# A minibinder for TsaE, mutation by mutation

Our target is TsaE, a tRNA threonylcarbamoyladenosine biosynthesis protein from the Bacteroidota/Chlorobiota group.

Here is the target sequence: MKFKNISESDYIKLFDLIQKKDKSLKIFLFSGKVGSGKTTMIKSFTNKLSVNNNTSSPTFNIVNEYKDDDKKSIYHFDLYRLKSINDLVEIGFGEYINSGNYCFIEWPEIAYSFFVDKYISINISINSKNSRDIDITFH

And here is our 81-residue starting binder: MSREEEAGEAAVEALARNPNSARVHKSVEVIMRNMRRRDRAVFEEYLERLRALKRDFEGRGEDYRFAAEQLREVIDRLERQ

A model of the two together, with the target as the first chain:
Amino acid sequence: MKFKNISESDYIKLFDLIQKKDKSLKIFLFSGKVGSGKTTMIKSFTNKLSVNNNTSSPTFNIVNEYKDDDKKSIYHFDLYRLKSINDLVEIGFGEYINSGNYCFIEWPEIAYSFFVDKYISINISINSKNSRDIDITFH
Amino acid sequence: MSREEEAGEAAVEALARNPNSARVHKSVEVIMRNMRRRDRAVFEEYLERLRALKRDFEGRGEDYRFAAEQLREVIDRLERQ
């Protein structure tokens, strides 16, 4: 699914479309250059799942944990600073992605060996200062 | 080295360093399942590496009994599917 000239106010609509197509998919991989808005889109999706959460991008932490309205975990990973897949294996990344909880993953490329199906890839391309092109792929 | 071989080496190394970590065993199982779907020849190579590691754990005595049992269960699940 390809969407052109998307603004931040439209991100919740993208989440709704994804859930309408397959609500069972919990693994979201976010690709895009620095400043493309990956964290901003993740905040929009987590706010849809929890009215009062305080979502922030992980800094120097690999994973942040939040709670949805039903007290289920939401995991936000930022893999930008990882140097090898060994770090993922040793923190037990497989448990997180098999937990049945939402996992929103920035910079997922180092982790691709963990994914083969049942995930969503979202590529965010900067179109202009306030506009993005979004490519959503179901796997 | 291919991406699947890199993941396989990471899996074997992580188990050797953390033999009693259930979360490491789980991550290894995920990597191996995906490897089987992507590259069967590499999967068979690393499955044999895991069998060798299990035998090593079995030979090391009581401190490795949990590690050997968990790895045996992982190997059994991988062979069934």

The site has two parts. One is a helical stretch of the target from I85 to N98, with a short turn at G92. The other runs from Y112 out of a helix and into a loop, as far as D117. The binder meets them with its first and second helices.

Everything I say about structures and binding comes from computational prediction, with nothing measured. In each round we make one mutation in the binder and compare it with the parent sequence, the best design up to that point.

## Round 1: S27D

S27D brings a large loss in predicted affinity. Binder S27, on the second helix, rests against target V89 and F114 and hydrogen-bonds to the backbone of F93 and G94. With aspartate, we get no reliable model of the complex. My reading is that this enclosed spot cannot accommodate a negative charge. We keep serine.

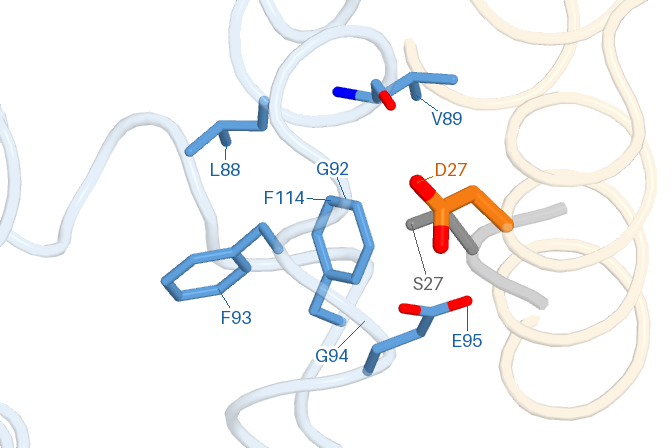
S27D near target V89, F93, G94 and F114, with the old side chain gray, the new one orange and target residues blue. In every panel, a dashed line is a polar contact in that particular model; only those that persist from model to model count as bonds in the text.

## Round 2: R37K

The predicted effect of R37K on binding is essentially nil. Further along the second helix, arginine lies against target V116 and forms a salt bridge with D117. Lysine keeps the V116 contact but drops the bridge, which suggests this charge pair contributes little. The parent is unchanged.

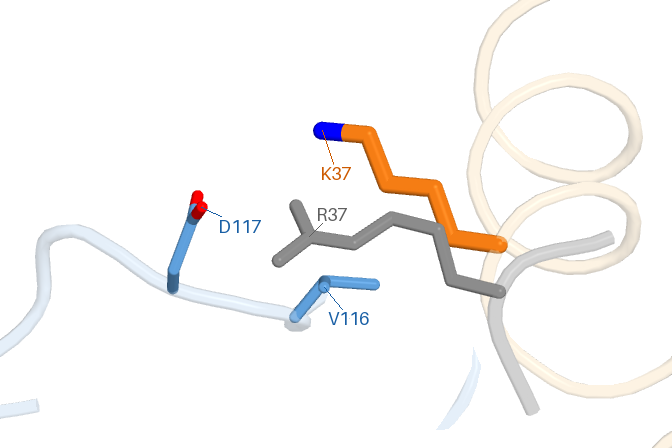
R37K beside target V116 and D117.

## Round 3: V30I

Compare V30I with the parent, and the modelled binding is about equivalent. Valine, on the second helix, touches target F114, while the longer isoleucine touches G94 instead. That looks like an even trade, and valine stays.

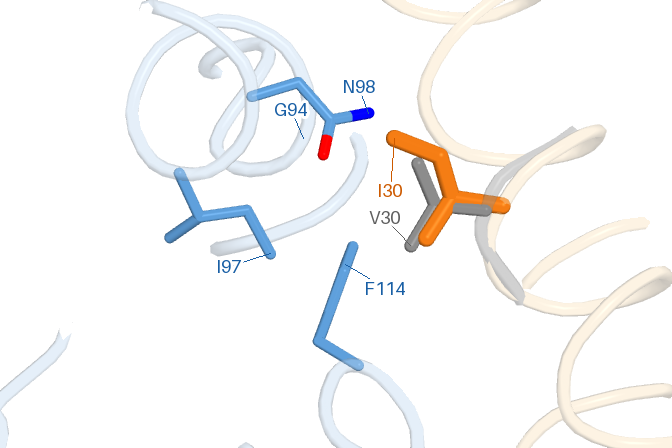
V30I with target G94, I97, N98 and F114.

## Round 4: R23F

Carrying R23F, the binder is predicted to roughly match the parent. Early in the second helix, R23 contacts target G92 and makes a salt bridge with E95. Phenylalanine just leans on E95, so the bridge seems dispensable. We don't take it forward.

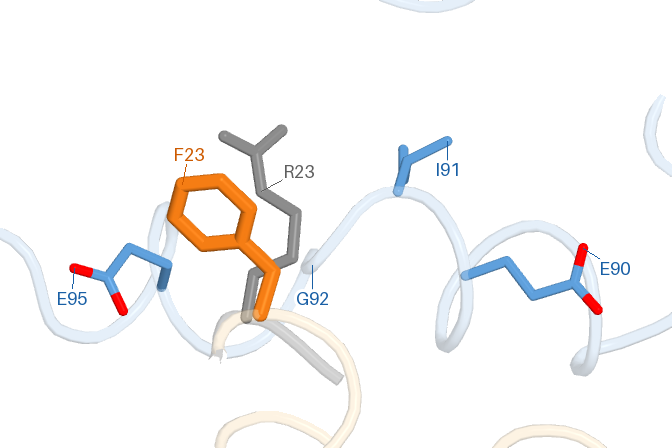
R23F near target G92 and E95.

## Round 5: R23Q

Next to the parent, R23Q is expected to bind about equally well. Glutamine gives up arginine's contact with target E95, stays against G92 and hydrogen-bonds to the backbone of E90. Quite different chemistries apparently serve here, and arginine remains.

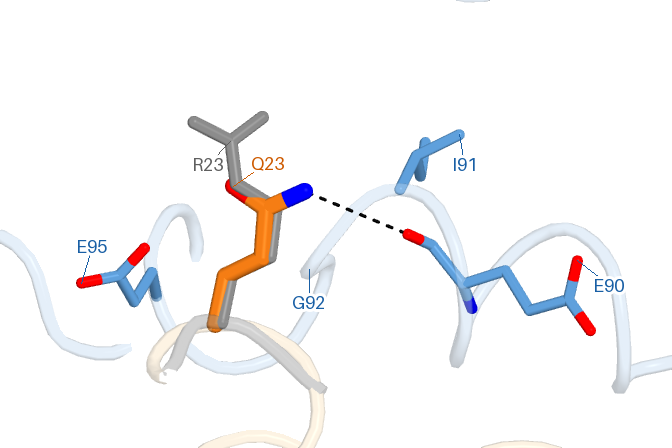
R23Q with target E90, G92 and E95.

## Round 6: R3M

Under R3M, predicted affinity goes up. At the start of the first helix, arginine only grazes target Y112 and S113, whereas methionine settles against both. A flexible, nonpolar side chain probably suits the tyrosine ring and is easier to take out of water. M3 joins the parent sequence.

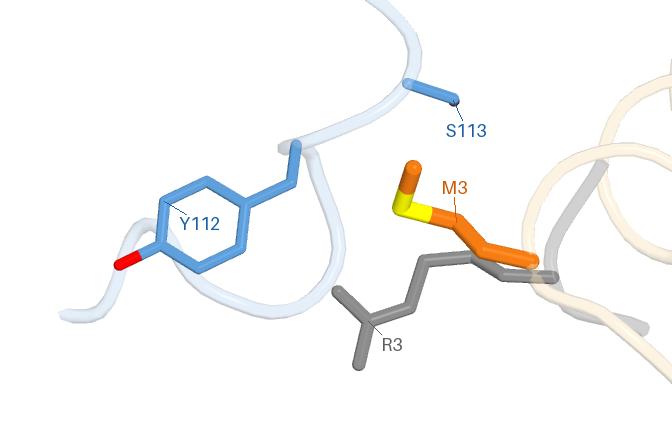
R3M beside target Y112 and S113.

## Round 7: S27T

S27T gives a gain in computed affinity. Threonine keeps serine's hydrogen bonds to the target backbone at F93 and G94, along with the V89 and F114 contacts, and now also fits against G92 and G94. Glycines have no side chain, so they plausibly leave room for the extra methyl group.

Nearby, binder K26 gains a salt bridge with target E95, and binder V30 shifts from F114 to G94. We carry T27 forward.

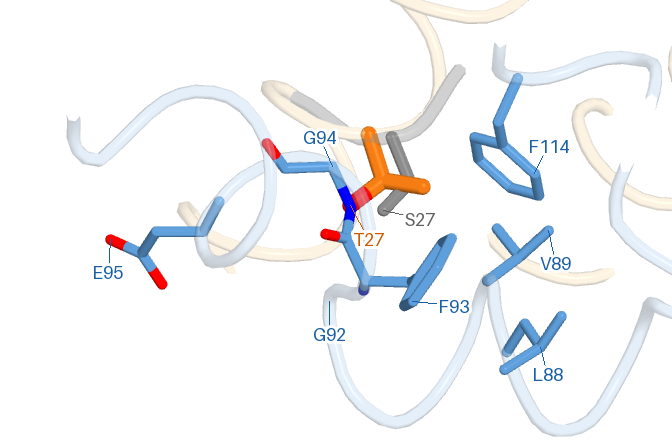
S27T among target V89, G92, F93, G94 and F114.

## Round 8: R38Y

The predicted effect of R38Y is strongly unfavorable. In the parent, this second-helix arginine hydrogen-bonds to the backbone of target Y112, S113 and F115 and lies against S113 and V116. Tyrosine retains only the V116 contact.

Notice that the target's helix ends here, where backbone carbonyls tend to be exposed. Arginine can donate hydrogen bonds to several at once, which tyrosine cannot, and that likely explains the loss. R38 stays.

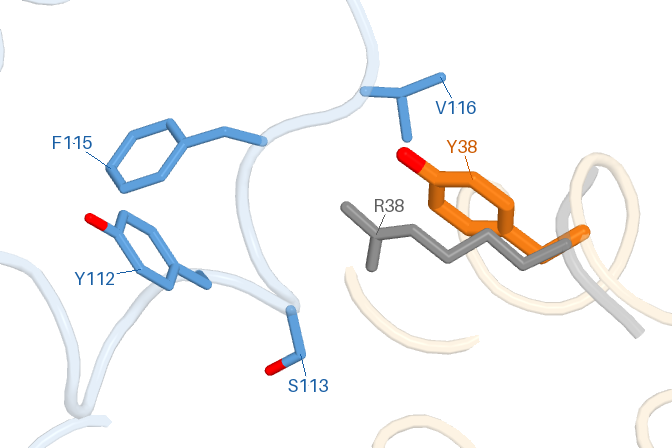
R38Y with target Y112, S113, F115 and V116.

## Round 9: I31V

I31V against the parent comes out weaker in the prediction. Both side chains reach from the second helix to target F114, so that contact alone doesn't explain it. The shorter valine may fill the space less well, and binder T27 also loses its hydrogen bond to target F93. We keep isoleucine.

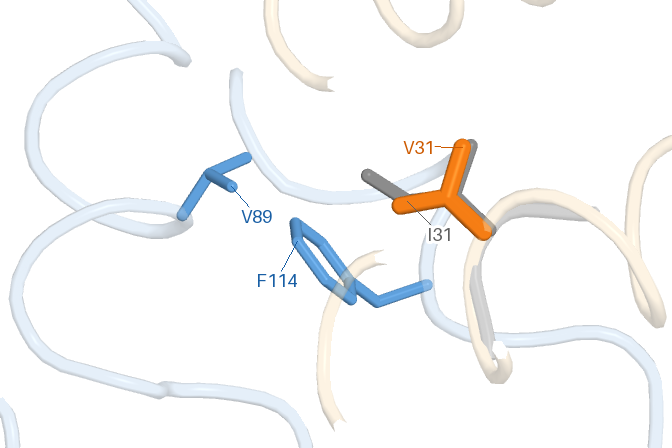
I31V near target V89 and F114.

## Round 10: N34S

Carrying N34S, the binder forms a weaker modelled interaction than the parent. Asparagine, on the second helix, hydrogen-bonds to the backbone of target S113 and F114 and touches V116. Serine keeps the S113 bond, but merely rests on F114 and misses V116. The amide's reach and hydrogen bonding seem to matter, so N34 remains.

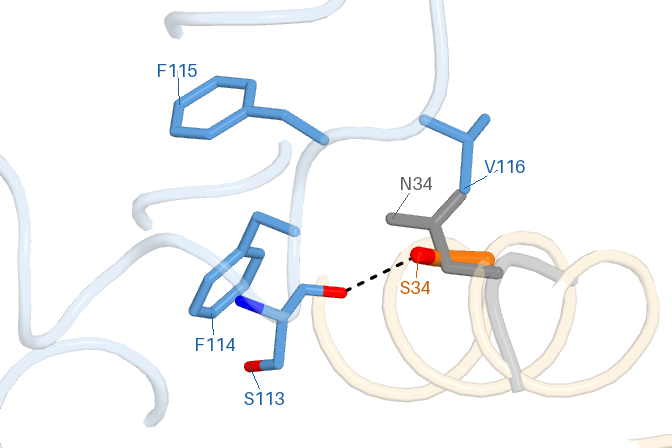
N34S beside target S113, F114 and V116.

## Round 11: R23K

Next to the parent, R23K is predicted to bind better. By now arginine only rests against target E95, and lysine lies along I91 and G92 instead. Charge alone can't be the reason, since both are positive. Perhaps the slim chain fits this turn better, though phenylalanine and glutamine were tried on an earlier parent, so the comparison is loose. We adopt K23.

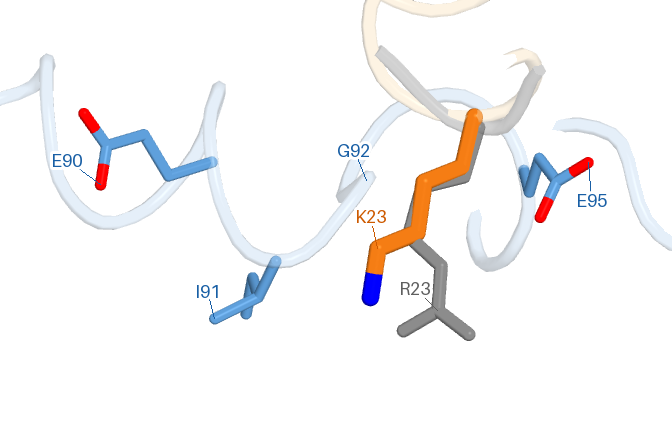
R23K with target I91, G92 and E95.

## Round 12: E6A

Under E6A, predicted affinity holds about steady. This first-helix position is at the fringe of the interface, and glutamate and alanine alike hardly reach target I85. There seems little to gain or lose, and we leave E6.

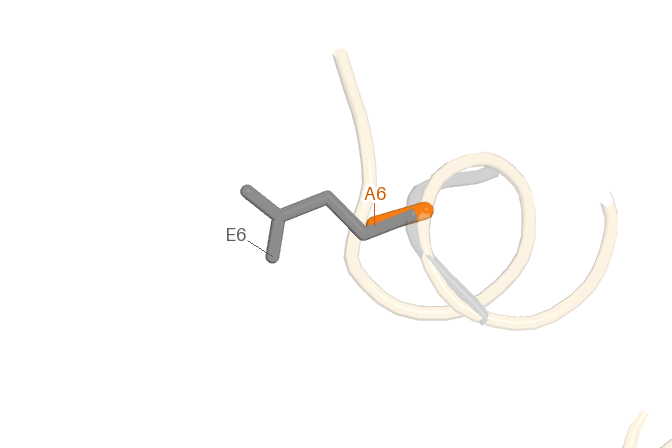
E6A, with no target residue close enough to be drawn.

## Round 13: A14V

A14V yields a gain in predicted affinity. Alanine, on the first helix, touches only target V89. Valine extends that contact to N86 and E90, and binder V24 now meets V89 too. The branched nonpolar group probably fills space that alanine leaves open. V14 enters the parent sequence.

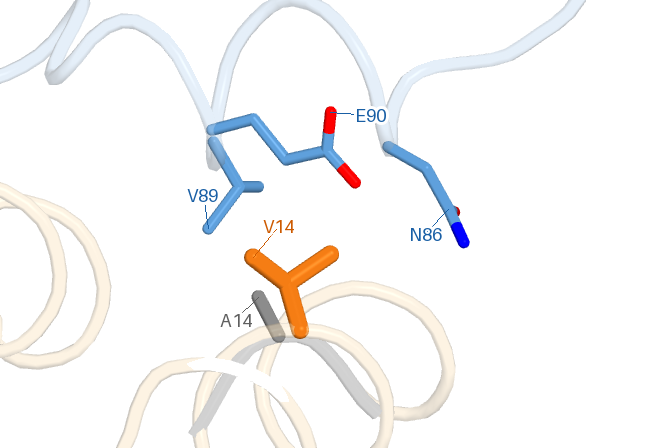
A14V against target N86, V89 and E90.

## Round 14: V14R

The computed effect of V14R is severely unfavorable. Valine sits against target N86, V89 and E90, and with arginine no dependable bound arrangement emerges. You might expect a salt bridge to E90, but the space is probably too tight for a long, charged side chain. Valine stays.

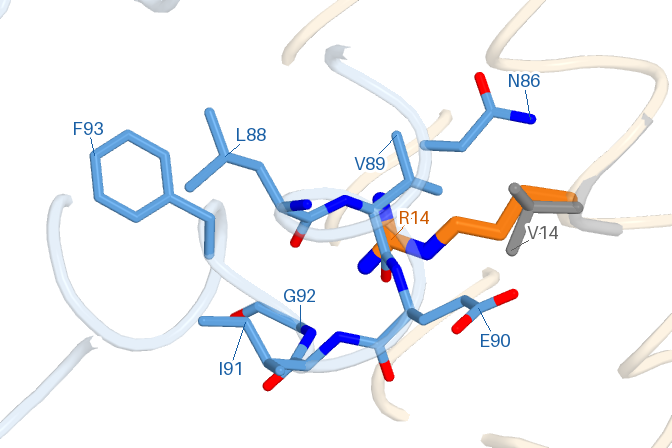
V14R laid onto the earlier design's pose, near target N86, V89 and E90.

## Round 15: T27S

Set T27S against the parent, and predicted binding is weaker. Serine still hydrogen-bonds to the backbone of target F93 and G94, but threonine's packing against G92 and G94 is gone. So is the salt bridge from binder K26 to target E95, and binder R38 lets go of S113. This reversal supports the idea that the methyl group helps seat the helix. We keep T27.

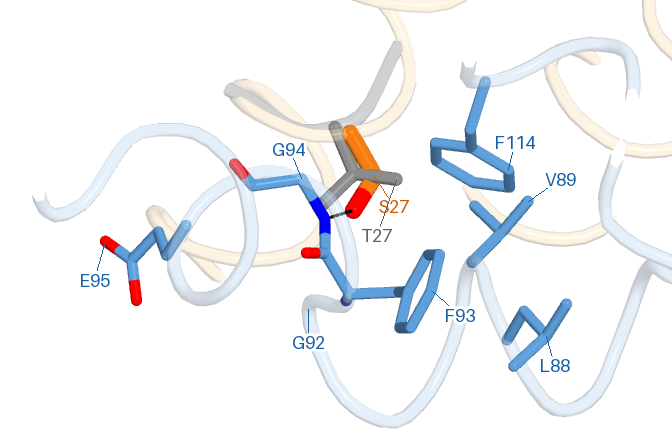
T27S among target V89, G92, F93, G94 and F114.

## Round 16: N34F

Carrying N34F, the binder is expected to hold the target more weakly than the parent does. Phenylalanine rests on target S113 and V116, but cannot make asparagine's hydrogen bonds to the backbone. Binder R33 takes over the V116 and D117 contacts from R37, and R38 loses its bond to target Y112. As with serine, the likely cost is lost hydrogen bonding, and we retain N34.

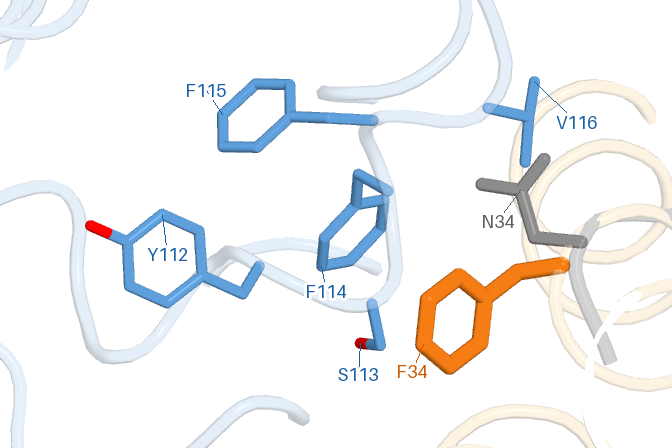
N34F with target Y112, S113, F114 and V116.

## Round 17: T27Y

Next to the parent, T27Y is predicted to bind far worse. Threonine nestles among target V89, G92, G94 and F114 while bonding to the backbone, and tyrosine gives no trustworthy complex. It has a hydroxyl too, but on a ring that is presumably much too large. Threonine stays.

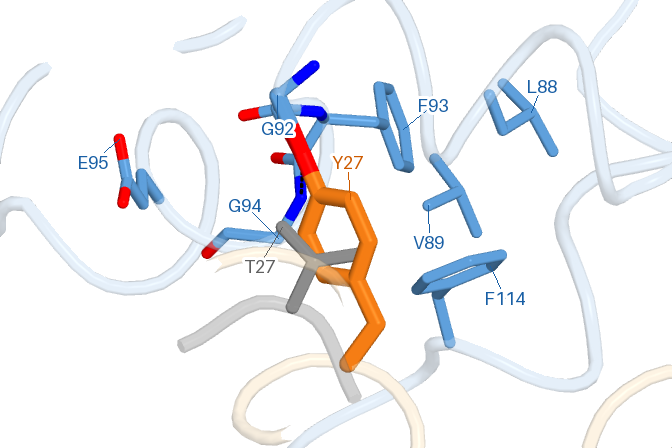
T27Y near target V89, G92, G94 and F114.

## The resulting design

Our best design carries R3M/A14V/R23K/S27T. It is predicted to bind far better than the starting binder, and its interface is modelled with confidence.

Here is its sequence: MSMEEEAGEAAVEVLARNPNSAKVHKTVEVIMRNMRRRDRAVFEEYLERLRALKRDFEGRGEDYRFAAEQLREVIDRLERQ

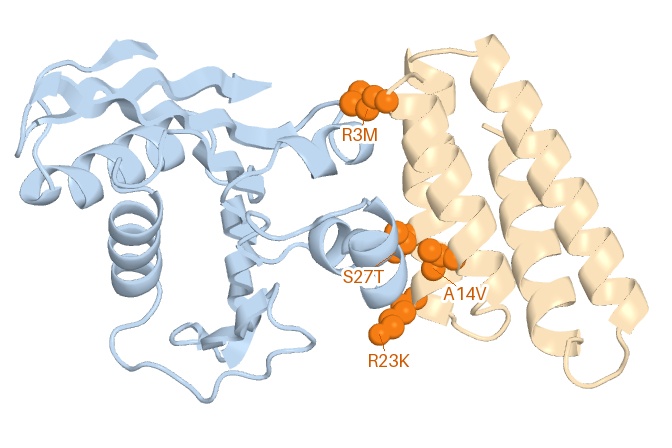
The final complex, with the target pale blue, the binder pale orange and the side chains that differ from the start as orange spheres.

## What this target wants from a binder

At the center, the predictions favor a small hydroxyl side chain at binder position 27, bonding to the target backbone at F93 and G94. Threonine does better than serine, while aspartate and tyrosine are to be avoided.

Along the target's Y112 to F115 backbone, they favor hydrogen-bond donors with the right reach: asparagine at binder position 34 and arginine at 38. Aromatic replacements lose ground at both, especially 38, as does shortening 34 to serine.

Around those polar anchors, the models prefer well-fitted nonpolar groups: methionine at 3 against target Y112, valine at 14 against V89, and isoleucine at 31 against F114. Avoid arginine at 14, and avoid trimming 31 to valine.

Lysine is favored at binder position 23, beside target I91 and G92, while positions 6, 30 and 37 tolerate the substitutions tried. Overall, the predictions reward close fit and hydrogen bonds to the target's backbone more clearly than any single salt bridge.